Designing a minibinder against a phage head-tail connector protein

An asparagine sits on a helix of the target, a phage gp6-like head-tail connector protein from Halobacteroidaceae, offering an amide for both hydrogen bonding and packing. The starting 82-residue minibinder meets it, and the nearby strands and loops, mainly with helices 1 and 4. All structures and binding changes here are computed predictions, not observations.

Target sequence: MALELISGSVVTPITVAEVKEHLQIDNNDEDSLLDSYIKAATKAVENITGRSLITQSWRQLFFKPKLPLVLLKRPVQEISEAKYLENGAEVIWEVANYQLLGFKVEAENLPADYIYVEYKSGYGDNAEDVPEDIRQVIKLLVAYWYKNRSEIAAVPEGFKELLNSYKTIMY

Starting binder: MKKSFTEVEYKWFERSFPNFIEEAADNLRFDGNPEDAKKLKELYKKGDYAGLFDLLESLEGEFNETLRFELEDILEFLKEII

Folding the sequences together gives this model.
């Protein structure tokens, strides 16, 4: 199977203002740097947990799959459109012929060897939709990198441990 | 031909590969393996698919669950085009 990002997050889970409040910064001199750290920390958390935080759209291609079709970007909000190839042409896989159960697509039968599922994943469109403990990890990680500017990129083990309850389970 | 990949599969490989490489490199970097992340991106930029296959195969156990699911098909595609 293969994944393609259709549209990314339009906001960040934590704002520059929230980070400045945490760090007690009273000026705007480093807003661009803090914004970069927020984006990097958001990306790190999504990577570690395997979860979309703010709503994103993905296309997932399945090559000769078996049921159920497992959607990899979670939590899954909704399927936007499903299609399959029939004689080289894209055909809409009608909603009546499949069922989304959490992150799994169930059906009586698969219609073809090549199936495309476009779907939305994430906790919601707004920063407050992201679980508060995840938002706090992002804030703390930004603060950590801010204080240790020459020691960037790696995520300390303690932050990864805070995220364990959100790591993807494939059962 | 050993090649069983259709034009559809090849196009999807091309479209999805940049995202996979970026996420895989991020996973390695965030886990404290920045040299492997750098090497992965360098091999991709050079189009060194044999080097990519060898590196990705050696790192299979290091990746998160989502990347491991994608990696199975990525390795198969690389093997076919080497």
């Amino acid at each position: 199977m293969a994944l393609e990002l259709i549209s990314g997050s339009v906001v960040t889970p934590i704002t520059v203002a929230e980070v400045k409040e945490h760090l007690q910064i009273d000026n705007n001199d480093e807003d661009s740097l803090l914004d970069s750290y927020i984006k990097a920390a958001t990306k790190a958390v999504e990577n570690i947990t395997g979860r979309s935080l703010i709503t994103q759209s993905w296309r997932q291609l399945f090559f000769k799959p078996k049921l159920p079709l497992v959607l990899l970007k979670r939590p899954v909000q909704e399927i936007s459109e499903a299609k399959y190839l029939e004689n080289g042409a894209e055909v809409i896989w009608e909603v009546a012929n499949y069922q989304l159960l959490g992150f799994k697509v169930e059906a009586e039968n698969l219609p073809a060897d090549y199936i495309y599922v476009e779907y939305k994943s994430g906790y919601g469109d707004n920063a407050e939709d992201v679980p508060e403990d995840i938002r706090q990890v992002i804030k703390l990680l930004v603060a950590y990198w801010y204080k240790n500017r020459s020691e960037i990129a790696a995520v300390p083990e303690g932050f990864k441990e805070l995220l364990n309850s959100y790591k993807t389970i494939m059962y | 031909m050993k090649k069983s990949f259709t034009e559809v599969e090849y196009k999807w490989f091309e479209r999805s590969f940049p995202n996979f490489i970026e996420e895989a490199a991020d996973n390695l970097r965030f886990d404290g393996n920045p040299e492997d992340a750098k090497k992965l991106k360098e091999l991709y930029k050079k189009g060194d698919y044999a080097g990519l296959f060898d590196l990705l195969e050696s790192l299979e156990g290091e990746f998160n669950e989502t990347l491991r699911f994608e990696l199975e098909d990525i390795l198969e595609f690389l093997k076919e085009i080497i």

That asparagine is the target's N47. Each trial is compared with the reference, the best design so far. Replaced residues belong to the binder, and the residues they touch belong to the target.

1. Loop residue G32 grazes the target's A154, and F69 in helix 4 rests on M1, L72 and M170. What is G32->I + F69->H likely to do to binding? Likely diminish it greatly. No reliable pose emerges, so contacts cannot show whether the stiffer loop or the more polar ring is responsible.

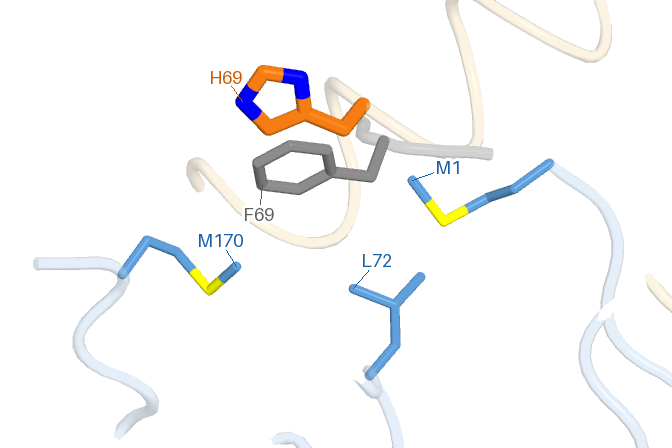
F69->H, laid onto the earlier design's pose, near target M1, L72 and M170, with the old side chain gray, the new one orange and target residues blue. Dashes in these pictures mark polar contacts in a single prediction; the description keeps to bonds found in a majority of the models.

2. In helix 1, E23 and D26 form salt bridges with the target's K73 and K43; in helix 4, E65 skims T168 through M170 and E70 touches L3. Would E23->F + D26->S + E65->K + E70->R disrupt binding? Yes, severely, the model predicts. The pose is uncertain, but removing acids that face lysines is a plausible cost.

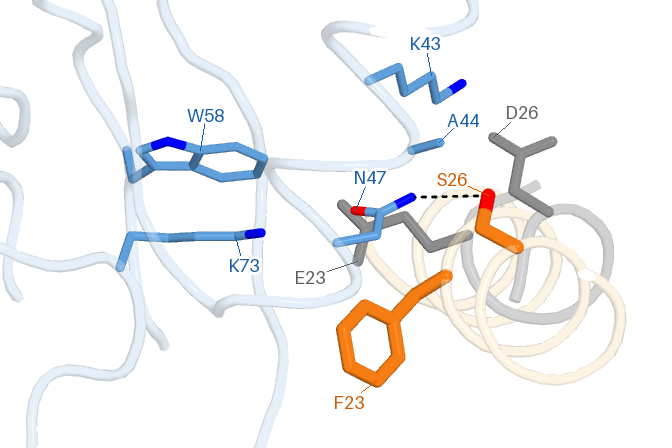
E23->F + D26->S with target K43, A44, N47, W58 and K73.

3. E9 in helix 1 lies against the target's F63 and Y114, while loop residue N64 hydrogen-bonds to the N47 backbone. How does E9->D + N64->L fare against the reference? It is predicted to fare worse. The shorter D9 bonds to Y114 but misses F63. L64 touches N47 and I48 without a hydrogen bond, and binder N27 loses N47, suggesting a weakened polar network.

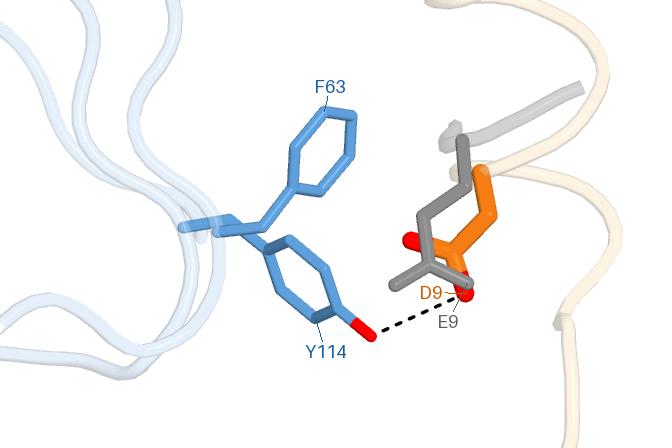
E9->D beside target F63 and Y114.

4. Loop residue K3 has no lasting partner, and W12 in helix 1 covers the target's R59, L61 and Y116. What is K3->R + W12->L likely to do to binding? Likely enhance it, and both replacements enter the reference. R3 reaches F63, while L12 settles against L61, Y114 and Y116. Arginine's flat tip suits an aromatic ring, and leucine may fit these strands more easily than tryptophan.

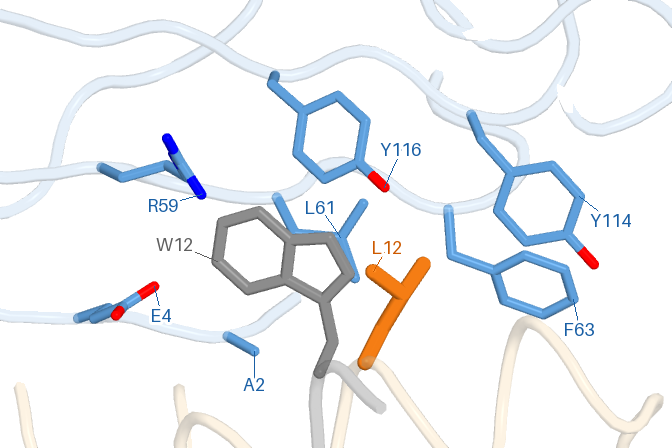
W12->L among target R59, L61, Y114 and Y116.

5. R15 in helix 1 pairs with the target's E4, close to the like-charged R59, and D73 in helix 4 bonds to the M1 backbone. Would R15->A + D73->N disrupt binding? Yes, binding is predicted to weaken. A15 hardly reaches E4, and N73 touches M1 without the hydrogen bond. Those losses probably outweigh any relief from repulsion.

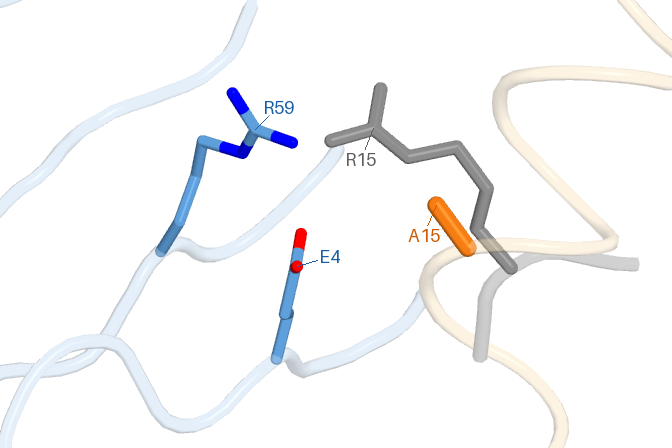
R15->A near target E4 and R59.

6. E9 contacts the target's F63 and Y114, R15 pairs with E4, E65 bonds to the M170 backbone, and F69 meets M1, L72 and M170. How does E9->D + R15->E + E65->D + F69->V fare? Far worse, by prediction. V69 keeps its partners, but D9 misses F63, D65 loses its bond, and E15 disengages, perhaps repelled by E4.

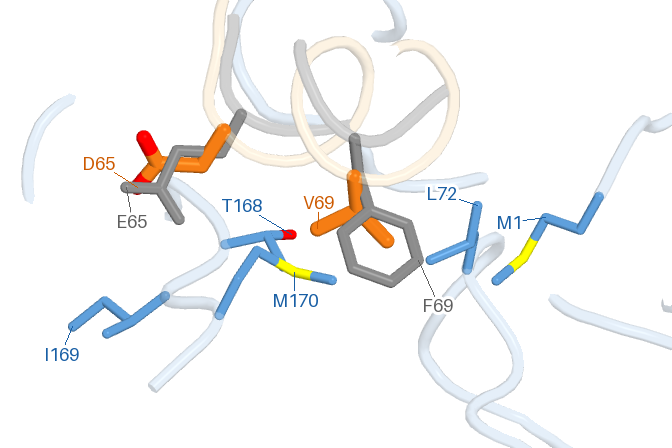
F69->V + E65->D with target M1, L72 and M170.

7. L12 sits against the target's L61, Y114 and Y116, and F69 against M1, L72 and M170. What is L12->W + F69->L likely to do to binding? Likely diminish it. W12 trades the tyrosines for A2 and R59, L69 retains only M170, and binder R3 leaves F63. Poorer packing at either position could explain the decline.

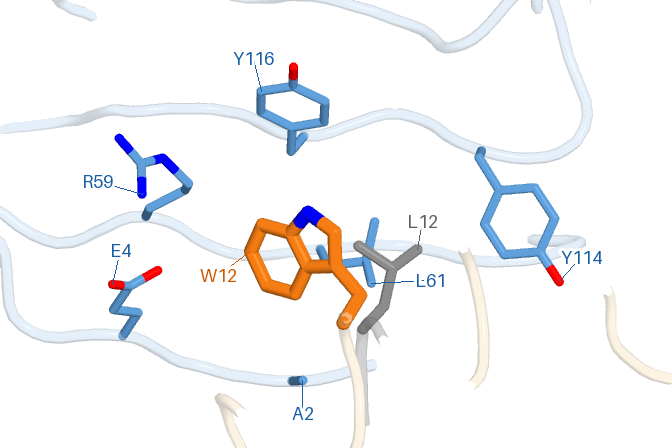
L12->W among target A2, R59, L61, Y114 and Y116.

8. R3 touches the target's F63; along helix 1, S16 meets A2 and L3, N19 meets W58, and D26 pairs with K43. Would R3->N + S16->W + N19->T + D26->Q disrupt binding? Yes, weaker binding is expected. W16 finds M1, A2 and F63, but N3 disengages, T19 only brushes L3, and neutral Q26 cannot form the salt bridge. The added bulk apparently fails to compensate.

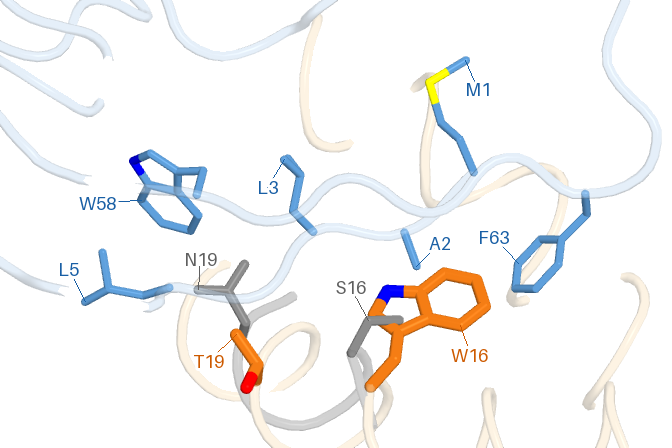
S16->W + N19->T near target M1, A2, L3, W58 and F63.

9. In helix 1, V8 grazes the target's L85 and N27 hydrogen-bonds to N47; in helix 4, T66 touches L72 and F69 spans M1, L72 and M170. How does V8->I + N27->Q + T66->I + F69->A fare? About equally in the model, so the reference stands. I8 reaches G88 and I66 adds G50, while Q27 touches N47 without bonding and A69 keeps only L72. Gains may offset losses.

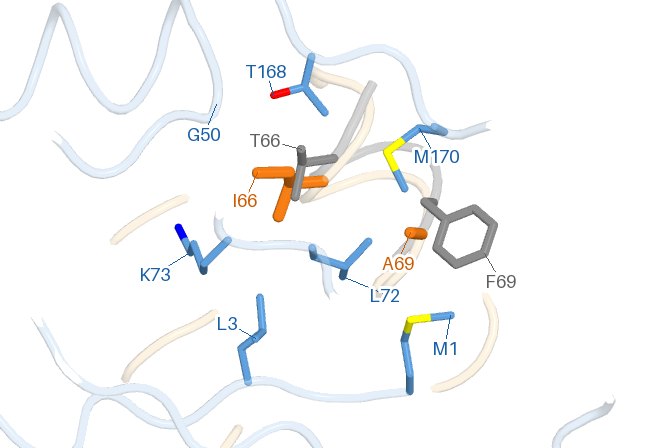
T66->I + F69->A with target M1, G50, L72 and M170.

10. In helix 1, F13 skims the target's M1 and A2, and D31 pairs with K160; E65 bonds to the M170 backbone, and F69 covers M1, L72 and M170. What is F13->Y + D31->G + E65->Q + F69->E likely to do to binding? Likely diminish it. Y13 contacts A2, but G31 and Q65 forfeit the salt bridge and hydrogen bond. E69 touches only L72, probably a poor neighbor for a charge.

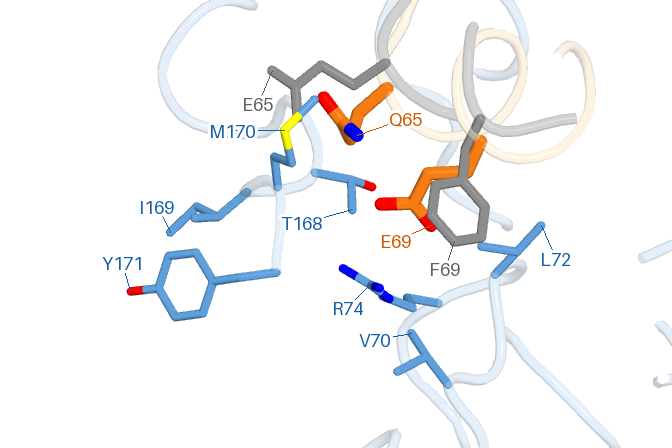
F69->E + E65->Q near target L72 and M170.

11. E9 touches the target's F63 and bonds to Y114, while R15 and D26 pair with E4 and K43. Would E9->K + R15->K + D26->G disrupt binding? Yes, a large loss is predicted. K9 leaves Y114, K15 stays near R59 without bridging to E4, and G26 abandons K43. Glycine may also destabilize the helix.

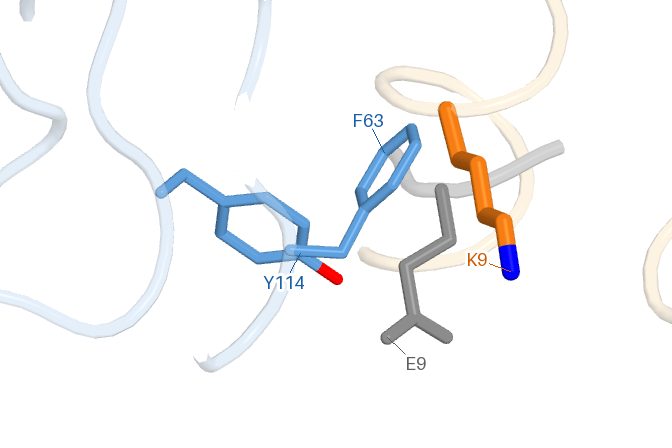
E9->K beside target F63 and Y114.

12. S16 touches the target's A2 and L3, and D73 bonds to the M1 backbone. F30, late in helix 1, nestles among K43, A44, N47 and V155. How does S16->W + F30->L + D73->L fare? Far worse, according to the model. W16 shifts to M1 and A2, and L73 swaps its bond for contact with F63. L30 keeps a backbone bond to V155 but packs only against A44, likely underfilling the site.

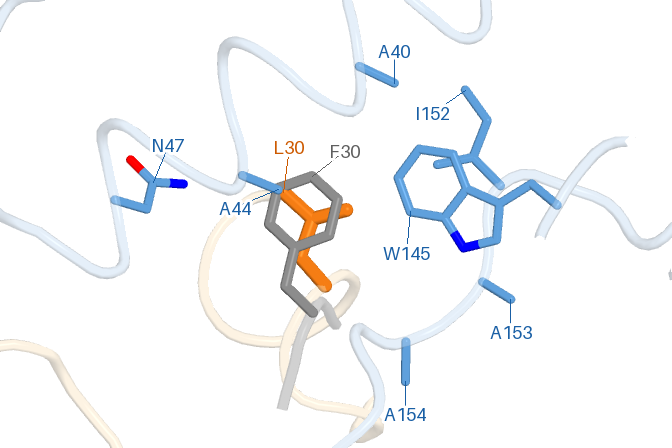
F30->L near target A40, A44, N47 and W145.

13. R3 rests on the target's F63, and E23 pairs with K73 while making a backbone hydrogen bond with N47. What is R3->K + E23->Q likely to do to binding? Likely diminish it. K3 loses F63, and Q23 keeps the N47 bond but not the salt bridge. Even these conservative replacements seem to remove useful chemistry.

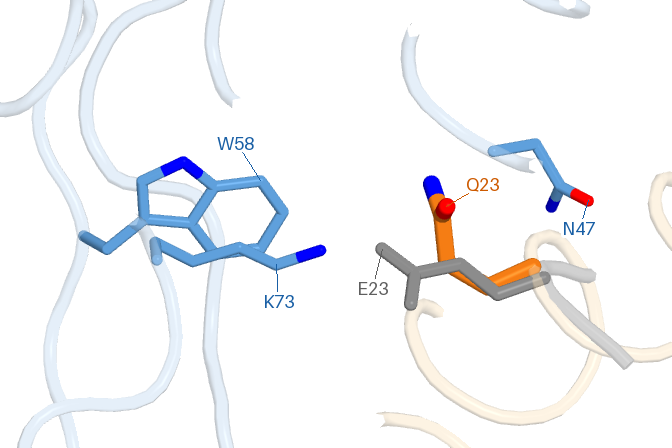
E23->Q with target N47, W58 and K73.

14. F13 grazes the target's M1 and A2, and E70 touches L3; P18 in helix 1 and L78 in helix 4 have no regular partners. Would F13->M + P18->A + E70->Q + L78->I disrupt binding? No, it is predicted to enhance binding, and all four are kept. M13 fits against A2 and F63, and Q70 adds A2 and a bond to the L3 backbone, whose carbonyl could accept from an amide. A18 and I78 stay clear of the target, though removing proline may steady the helix.

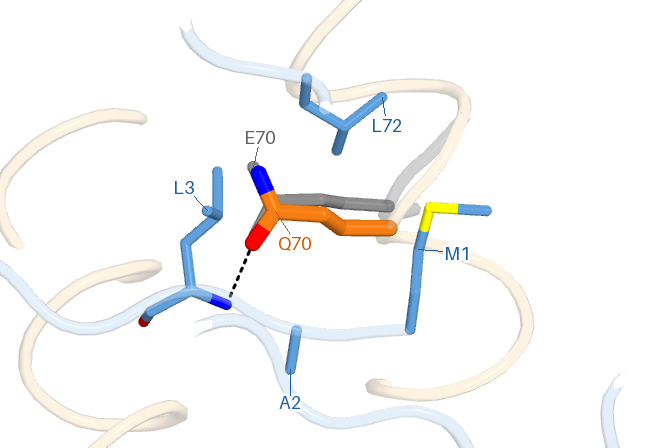
E70->Q near target M1, A2, L3 and L72.

15. V8 touches the target's L85, S16 meets A2 and bonds to the L3 backbone, D31 pairs with K160, and T66 touches L72. How does V8->F + S16->F + D31->Y + T66->V fare? Far worse, the model suggests. F8 keeps L85, V66 adds G50, and F16 spreads across A2, L3, E4, R59 and L61. Yet serine's bond is gone, and Y31 meets I48 and K160 without a salt bridge. The extra packing may amount to crowding.

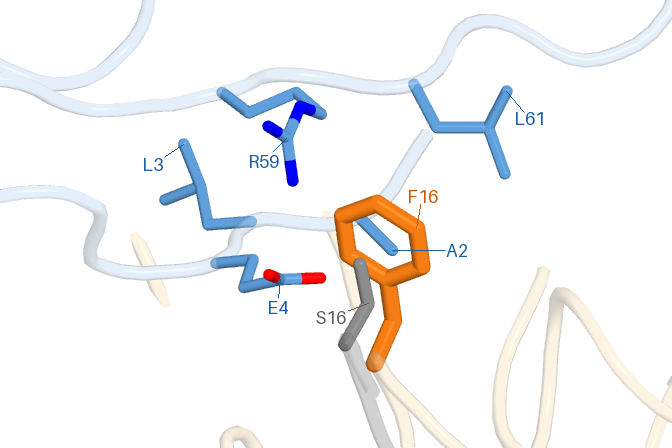
S16->F among target A2, L3, E4, R59 and L61.

16. V8 lies against the target's L85, and F69 now against L72 and M170. What is V8->I + F69->M likely to do to binding? Likely enhance it, and the reference takes both. I8 extends to E90, while M69 keeps the same partners. Longer reach or a more adaptable nonpolar chain may improve the fit.

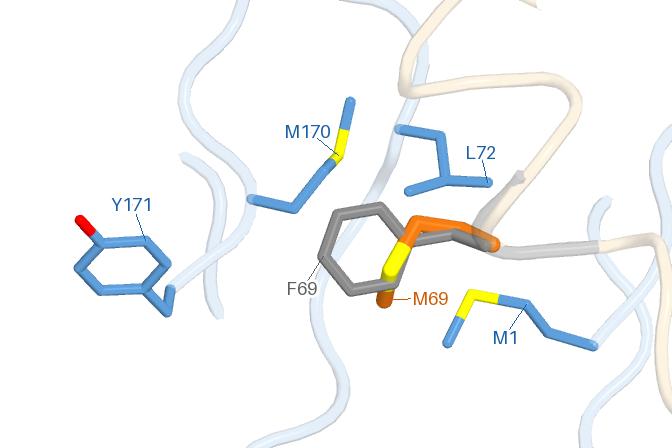
F69->M with target M1, L72, M170 and Y171.

17. E9 now touches the target's L85 and Y114, N27 bonds to N47, and T66 touches L72. Would E9->Q + N27->Q + T66->I disrupt binding? No, stronger binding is predicted, and all three carry forward. Q9 keeps its partners while shedding a charge, and Q27 touches N47 without bonding. I66 spans G50, L72 and K73, a broader contact that may contribute.

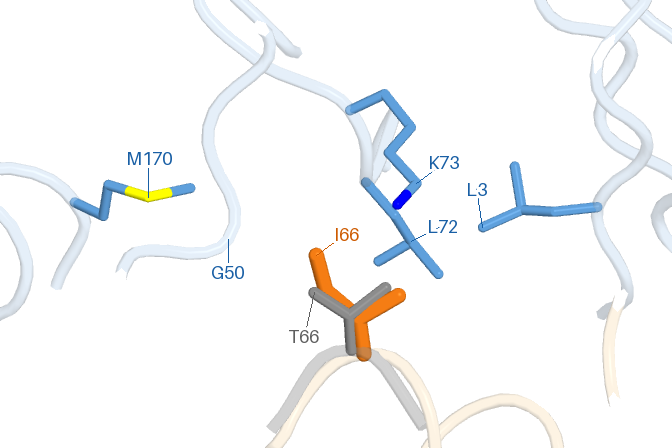
T66->I against target G50, L72 and K73.

18. R15 touches the target's E4 near R59, and F30 sits among K43, A44, N47 and V155. How does R15->Y + F30->L fare? It is predicted to fare worse. Y15 still touches E4, but without a complementary charge. L30 gains W145 yet stops packing against N47 and V155, and binder D26 loses its bridge to K43, hinting that the ring supports its neighbors.

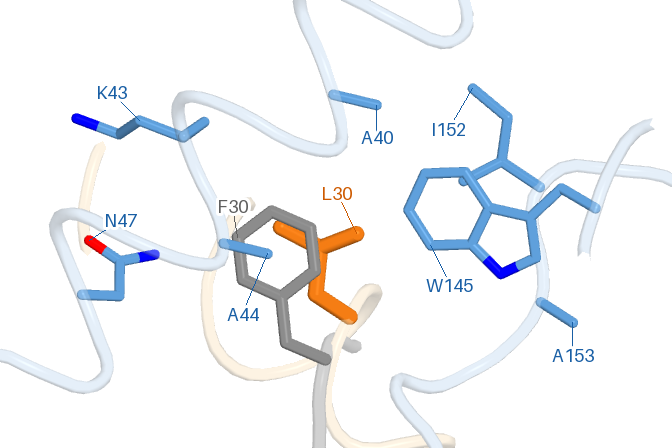
F30->L among target K43, A44, N47 and W145.

The best design comes from trial 17. Its modelled interface is confident, and it is predicted to bind far better than the start.

Final binder: MKRSFTEIQYKLMERSFANFIEEAADQLRFDGNPEDAKKLKELYKKGDYAGLFDLLESLEGEFNEILRMQLEDILEFIKEII

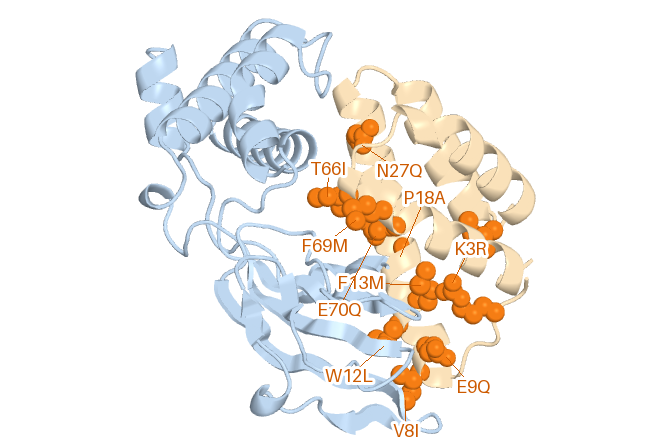
The final complex, with the target pale blue, the binder pale orange and side chains that differ from the start as orange spheres.

Because replacements always come in groups, individual preferences remain inferences. Against the target's strands, the predictions favor medium-sized nonpolar side chains: binder I8 at L85, L12 at L61 and Y116, and M13 at A2 and F63. They also favor binder R3 reaching target F63, and neutral Q9 beside target Y114. At the target's helix, they favor aromatic binder F30 against A44 and N47, and near target L72, nonpolar binder I66 and M69.

Around that packing, the predictions favor acids at binder positions 23, 26 and 31, facing target K73, K43 and K160, and binder R15 near target E4. Binder S16, N64, Q70 and D73 supply hydrogen bonds to the target's backbone. They argue against bulky rings at binder position 16, leucine at 30, aspartate or lysine at 9, and giving up the acids that meet the target's lysines.